# Designing a minibinder against an SprT-like protein

The target is an SprT-like family protein from Bacteria candidate phyla.

Target sequence: MNNSGKQRDQGWLEDQLYSLWEEHFVDVPRPNPVLITFGRRSKRQLGCIKWADKKTQKIGRLTRHLVPGSYDDKRISIIIVTGYFKDTAIPDEVVLGTIAHEMCHYAHGFNSPLQQLYDHPHKGGVIRKEMQKRELGTLYKTANRWLKENWQNYLKSVR

Starting binder: GLSPAEQREFDRQRLVQQIIGTLAAISDALDRAENRGVNSPAERRDLAALIERVESLERQLKGV

Modelled complex:
């Protein structure tokens, strides 16, 4: 059952983020670095955006000579997706939909230096509306349908 | 689309984000090795690959 060498890696994950930025979020200002990584194998929280930890923030400050003038803000945002998403049995659309969801939070000013646009990150369908506006409505629907129909069975299959 | 100048800045931002993330991964790997007191051959290969990745990314950044 081992699909040797067929797990998603960090490079793949980064490529998805940058493709989504370039294709769908190019209008969103990027005043700070936005990192992405796999986190622990979280069953309930599939994605989040956070301020990066102090060690990572320090690394950003210590490397600023590489990027004079590229970023206006010294804080670093990080998108974390569940470690389960390394498994290619989960469709690409689910991972992409999760990443795009967190990019919407960034654009709305949550864990981001951009102006905060809403009091609450999920009230009023703001994520769905944002993704629809950005031509990601089909991605939103496809990812959510798969999760509704398959996520619990997937979790049982891997224990 | 992006103008050529805007595309170059996007590419610079991408490379810098990758450098920061790779350095954070190196730091985490070093912390894990220190905490466990173990540095397996596989962990050493992974660390070497991360270091080579930073060097490659820095060369690419100079080219933008």
């Amino acid at each position: 059952m081992n699909n040797s060498g067929k797990q998603r890696d960090q490079g793949w994950l980064e490529d998805q983020l940058y493709s989504l930025w370039e294709e769908h979020f190019v209008d969103v200002p990027r005043p700070n670095p936005v990192l992405i990584t796999f986190g622990r194998r979280s069953k309930r929280q599939l994605g989040c955006i956070k301020w990066a930890d102090k060690k990572t923030q320090k690394i950003g400050r210590l490397t600023r000579h590489l990027v004079p003038g590229s970023y206006d803000d010294k804080r670093i945002s990080i998108i974390i997706v569940t470690g389960y998403f390394k498994d290619t049995a989960i469709p690409d659309e689910v991972v992409l939909g999760t990443i795009a969801h967190e990019m919407c939070h960034y654009a709305h000013g949550f864990n981001s230096p951009l102006q905060q646009l809403y009091d609450h990150p999920h009230k009023g369908g703001v994520i769905r509306k944002e993704m629809q506006k950005r031509e990601l409505g089909t991605l939103y629907k496809t990812a959510n349908r798969w999760l509704k129909e398959n996520w619990q069975n997937y979790l049982k299959s891997v224990r | 689309g992006l103008s050529p100048a805007e595309q170059r800045e996007f590419d610079r931002q991408r490379l810098v984000q990758q450098i920061i993330g790779t350095l954070a991964a190196i730091s985490d790997a070093l912390d894990r090795a220190e905490n466990r007191g173990v540095n397996s051959p596989a962990e050493r290969r992974d660390l070497a690959a991360l270091i080579e990745r930073v060097e490659s990314l820095e060369r690419q950044l100079k080219g933008v």

All structures and binding effects described here are computed predictions, not measurements.

## The binder's first helix and the target's Lys55

Problem: Would ordering p.Gln17Arg with p.Asp28Phe give me a better predicted binder than the template, meaning the best design so far?

Solution: No, a far worse one. In the template's first helix, Gln17 hydrogen-bonds to the target's Tyr71 and Val34 backbone, while Asp28 forms a salt bridge with the target's Lys55. The candidate has no reliable binding pose, and neither edit can be singled out.

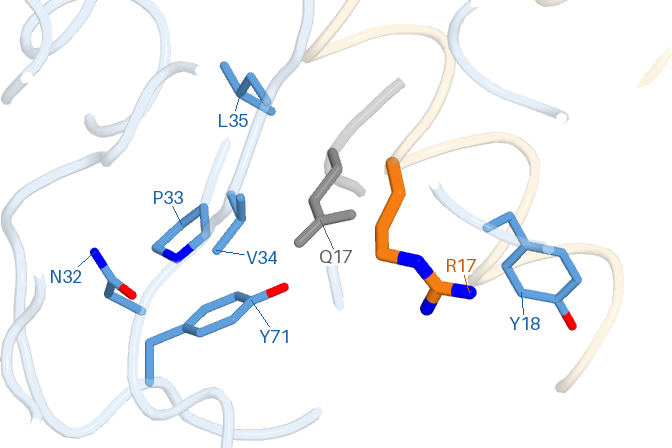
Edit p.Gln17Arg near target Val34 and Tyr71, with the old side chain gray, the new one orange and target residues blue. Dashes in these pictures mark polar contacts in a single prediction; the text counts only contacts that most of the models share.

Problem: Are p.Ile19Tyr and p.Asp28Trp together something I'd regret ordering, binding-wise?

Solution: Not really; predicted binding is about unchanged, and the template stays. Binder Ile19 only grazes target Leu66, whereas tyrosine rests against Leu66 and Thr63. Binder Trp28 gives up the Lys55 salt bridge but meets target Thr37 and Ile78 and hydrogen-bonds to target Asp53. Binder Ser27 also loses Lys55, so gains and losses may cancel.

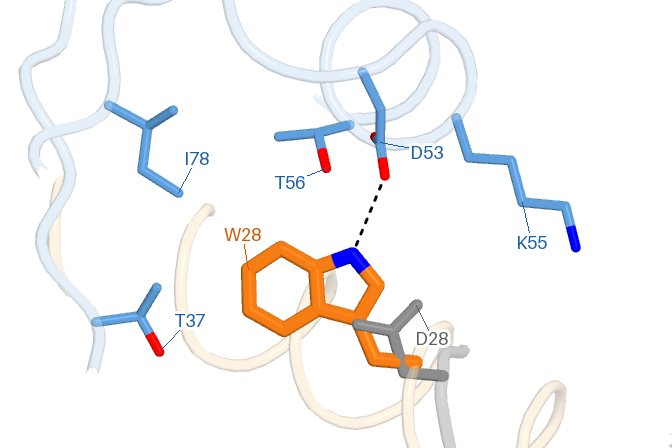
Edit p.Asp28Trp among target Thr37, Asp53, Lys55 and Ile78.

## Around the target's Glu14 and Glu22

Problem: Good or bad for predicted binding: p.Arg53Trp?

Solution: Bad. Arg53, in the binder's second helix, forms a salt bridge with target Glu14. Uncharged tryptophan finds no stable partner, and binder Glu9 loses its hydrogen bond to target Ser70. Bulk apparently cannot replace the positive charge.

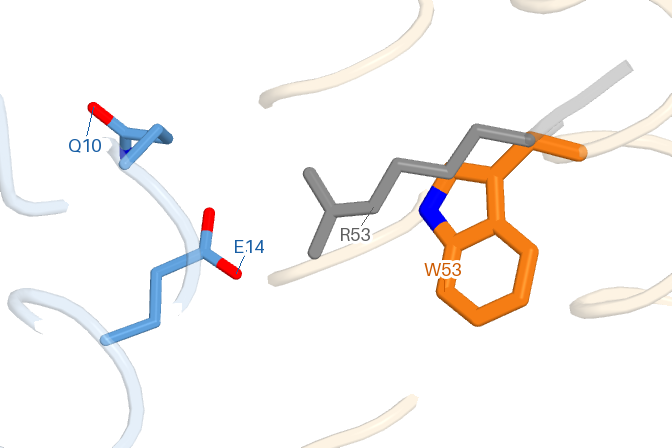
Edit p.Arg53Trp near target Gln10 and Glu14.

Problem: If I introduce p.Phe10Tyr, does predicted binding go down?

Solution: Yes, it drops. Phe10, early in the binder's first helix, nestles against target Trp21, Glu22 and Arg30; tyrosine keeps only Arg30. Hydrogen bonds from binder Gln7 to target Glu22 and binder Gln13 to target Arg30 also vanish. The added hydroxyl may be hard to accommodate, displacing the ring.

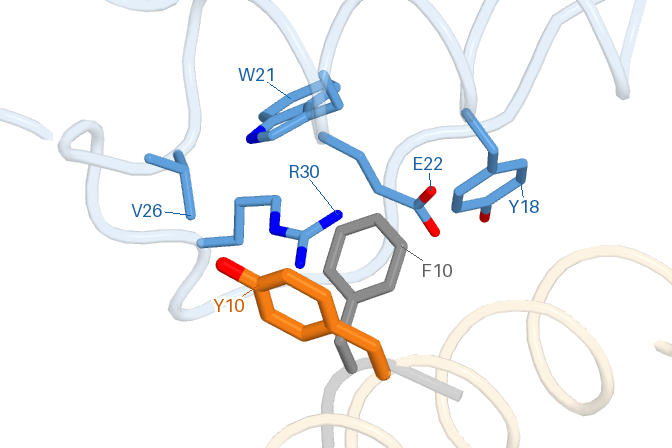
Edit p.Phe10Tyr beside target Trp21, Glu22 and Arg30.

## The middle of the interface

Problem: Would ordering p.Ile20Met with p.Arg53Met give me a better predicted binder?

Solution: No, a far worse one, with no dependable pose. In the template, Ile20 of the first helix fills a nonpolar patch formed by target Pro33, Leu35 and Gly60. Methionine changes that shape at position 20 and removes the charge facing target Glu14 at position 53. Either could contribute.

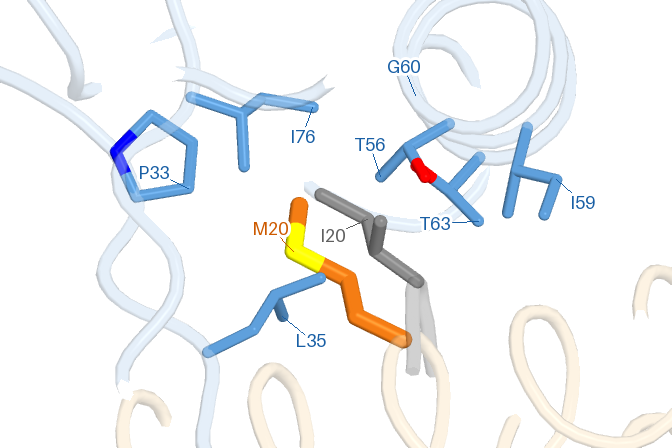
Edit p.Ile20Met near target Pro33, Leu35 and Gly60.

Problem: Would I regret ordering p.Gln18Trp with p.Asp31Gln?

Solution: Probably; predicted binding gets much worse. Binder Gln18 hydrogen-bonds to target Glu14 and leans on Tyr18, while binder Asp31 pairs with target Lys55. The candidate cannot be placed with confidence. Crowding by tryptophan and the loss of a negative charge are both plausible causes.

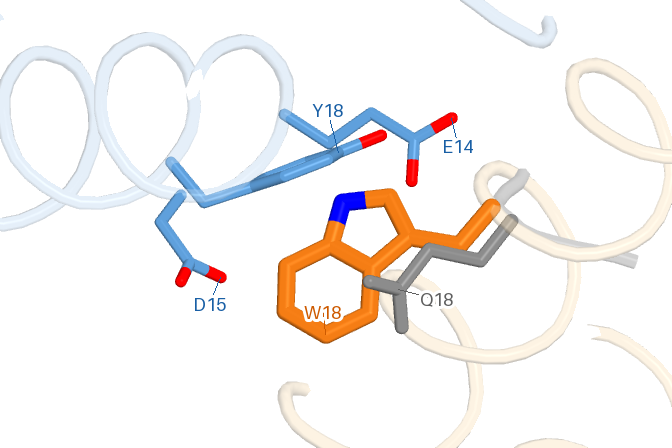
Edit p.Gln18Trp beside target Glu14, Asp15 and Tyr18.

Problem: Good or bad for predicted binding: p.Phe10Asn with p.Ile20Leu?

Solution: Very bad, and no trustworthy pose emerges. Small, polar asparagine replaces the ring lying against target Trp21, while leucine shifts the branching of the side chain facing target Pro33 and Leu35. Two nonpolar contacts change at once, so their effects cannot be separated.

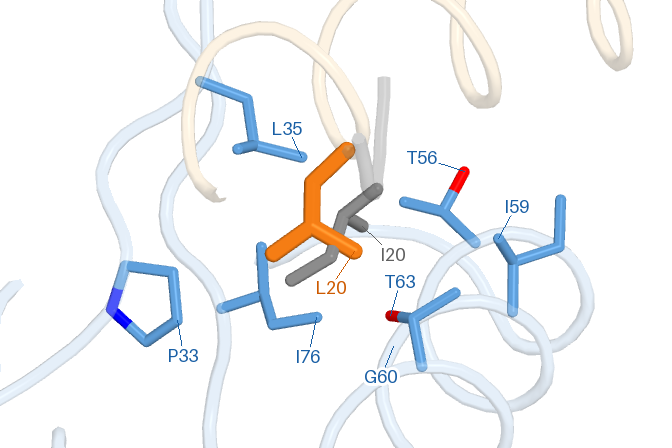
Edit p.Ile20Leu near target Pro33, Leu35 and Ile59.

Problem: If I introduce p.Arg14Tyr with p.Ile20Met, does predicted binding go down?

Solution: Yes, it drops. Binder Arg14 rests against target Tyr18; tyrosine keeps that contact, reaches Leu17 and hydrogen-bonds to the Tyr18 backbone. Binder Met20 keeps isoleucine's partners and adds target Thr63, and binder Asp11 gains a hydrogen bond to target Tyr18. These added contacts do not explain the decline.

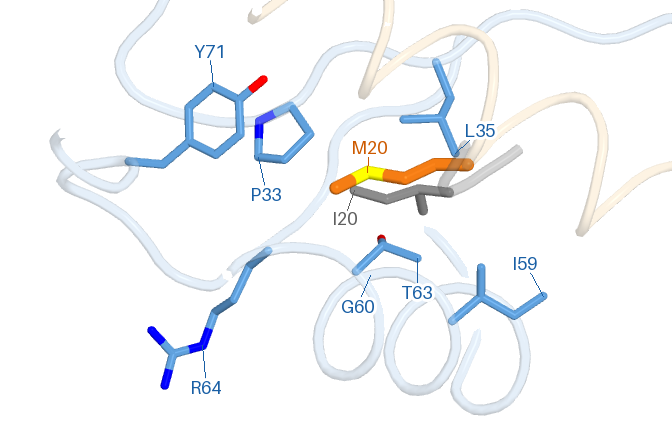
Edit p.Ile20Met among target Pro33, Leu35, Gly60 and Thr63.

Problem: Would ordering p.Gly21Val give me a better predicted binder?

Solution: Yes, a better binder, and it becomes the template. Gly21, in the binder's first helix, just brushes target Leu35; valine lightly touches target Gln10, Glu14, Ile36 and Thr37. It may fill a little space or stiffen the helix, but such faint contacts offer no firm explanation.

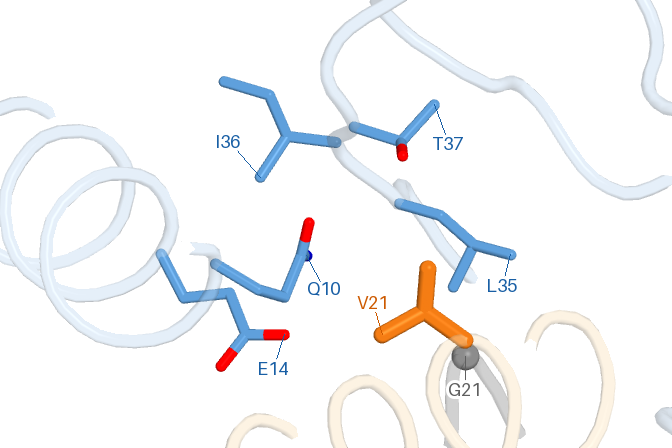
Edit p.Gly21Val near target Gln10, Glu14, Leu35, Ile36 and Thr37.

## The second helix and the polar centre

Problem: Is p.Arg53Ser something I'd regret ordering?

Solution: Probably; predicted binding gets much worse. The salt bridge to target Glu14 disappears, and serine makes no lasting contact. Polarity alone seems insufficient without arginine's reach and charge.

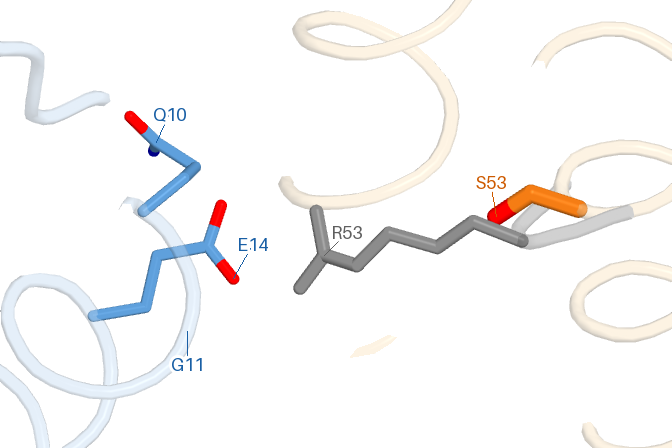
Edit p.Arg53Ser near target Gln10, Gly11 and Glu14.

Problem: Good or bad for predicted binding: p.Arg53Glu?

Solution: Very bad. Glutamate holds no steady target contact and would be expected to repel target Glu14. Binder Val21 settles against target Gln10 and Leu35, without making up the loss. Bulky, small and acidic replacements for Arg53 all fare worse, suggesting that its positive charge matters.

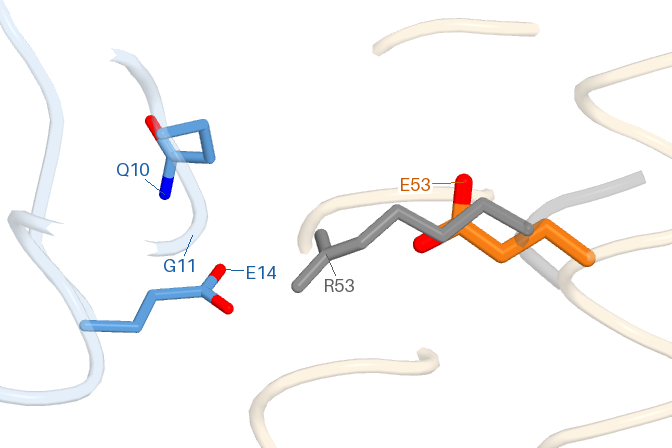
Edit p.Arg53Glu near target Gln10, Gly11 and Glu14.

Problem: If I introduce p.Gln17Glu with p.Gln18Lys, does predicted binding go down?

Solution: No, it goes up, and both edits join the template. Binder Glu17 keeps glutamine's hydrogen bonds to target Tyr18, Tyr71 and the Val34 backbone, and adds a salt bridge with Arg30. Binder Lys18 loses the hydrogen bond to target Glu14 but still lies against Glu14 and Tyr18. Binder Gln7 and Gln13 lose their hydrogen bonds to target Glu22 and Arg30, respectively. Better charge matching is a likely reason for the gain, though neither edit is tested alone.

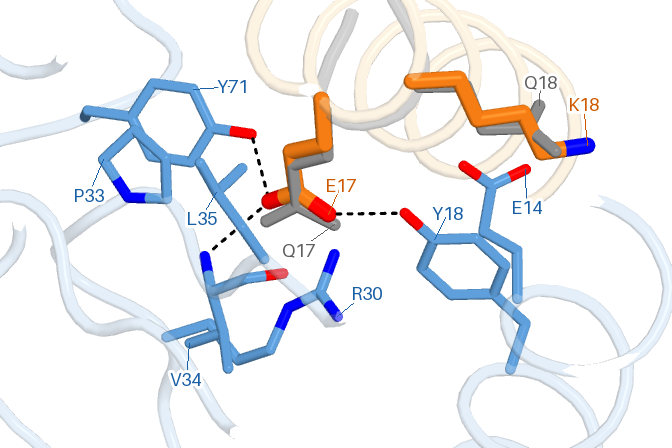
Edits p.Gln17Glu and p.Gln18Lys among target Glu14, Tyr18, Arg30, Val34 and Tyr71.

Problem: Would ordering p.Leu61Lys give me a better predicted binder?

Solution: No, a far worse one. Leu61, near the end of the binder's second helix, sits against target Leu66, which lysine hardly reaches. A charged side chain probably suits this greasy contact poorly, and it may also disturb the binder's own packing.

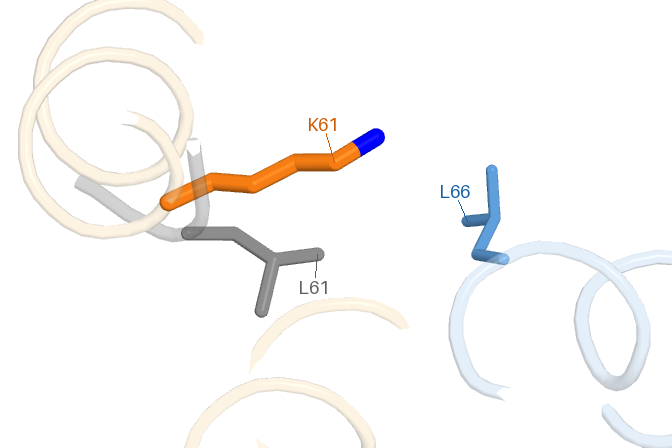
Edit p.Leu61Lys beside target Leu66.

## Along the first helix

Problem: Would I regret ordering p.Val21Gly?

Solution: Not really; predicted binding is about unchanged, and the template keeps Val21. Valine now rests against target Leu35, while glycine only skims it. Valine's earlier advantage therefore seems to depend on the surrounding sequence, or to be less secure than it looked.

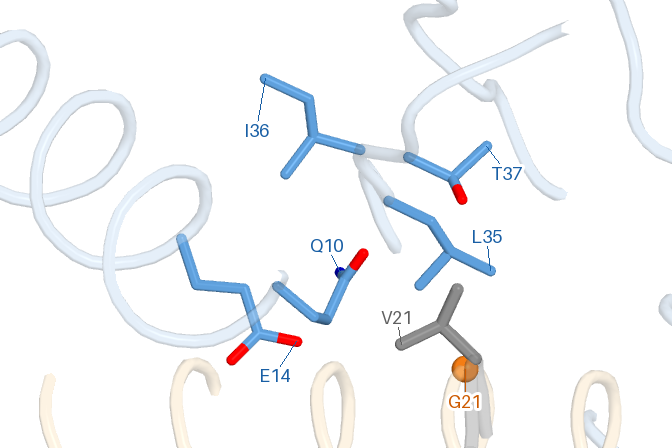
Edit p.Val21Gly near target Glu14, Leu35 and Thr37.

Problem: Good or bad for predicted binding: p.Gln7Arg?

Solution: Good, and this candidate becomes the template. Gln7, near the start of the binder's first helix, now scarcely meets target Glu22. Longer, positively charged arginine forms a salt bridge with it, which probably secures this end of the helix. Binder Val16 also gains contact with target Tyr71.

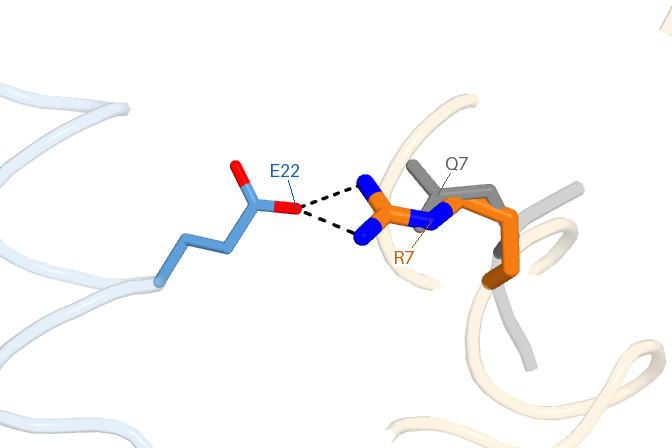
Edit p.Gln7Arg beside target Glu22.

Problem: If I introduce p.Arg7Asn, does predicted binding go down?

Solution: Yes, it drops, so Arg7 stays. Short, neutral asparagine makes no stable target contact. Binder Arg14 takes over the salt bridge to target Glu22, and binder Gln13 replaces Glu9 against target Ser70, but binder Phe10 slips off target Tyr18 and Trp21. Both neutral amides trail arginine here, pointing to charge and reach.

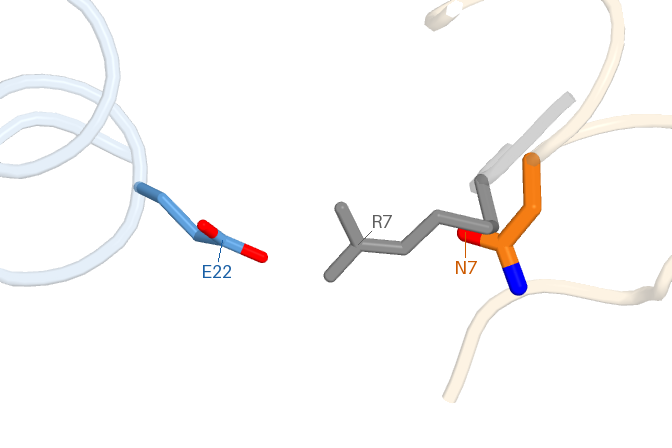
Edit p.Arg7Asn near target Glu22.

## What the target asks of a binder

The best design carries p.Gln7Arg, p.Gln17Glu, p.Gln18Lys and p.Gly21Val. It is predicted to bind far better than the starting binder, with a confidently modelled interface.

Final binder: GLSPAERREFDRQRLVEKIIVTLAAISDALDRAENRGVNSPAERRDLAALIERVESLERQLKGV

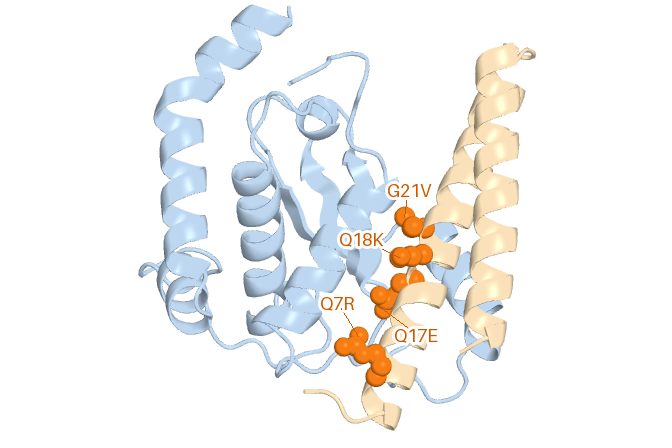
The whole final complex, with the target pale blue, the binder pale orange and side chains that differ from the start as orange spheres.

The predictions favor matched charges: binder Arg53 opposite target Glu14, and binder Arg7 opposite target Glu22. They also favor binder Glu17 and Lys18 as a pair, with the glutamate reaching target Arg30, Tyr18, Tyr71 and the Val34 backbone. Binder Ser27, Asp28 and Asp31 engage target Lys55, although one candidate trades away part of that cluster at no clear cost.

Among nonpolar contacts, the predictions favor binder Phe10 against target Tyr18 and Trp21, and binder Leu61 against target Leu66. Binder Ile20, facing target Pro33, Leu35, Ile59 and Gly60, is the cautious choice, since its replacements fare worse but are never tested alone. Binder Val21 appears optional.

The predictions argue against removing the positive charge at binder position 7 or 53, adding a hydroxyl to the ring at 10, or putting lysine at 61. Extra contacts alone do not guarantee better predicted binding.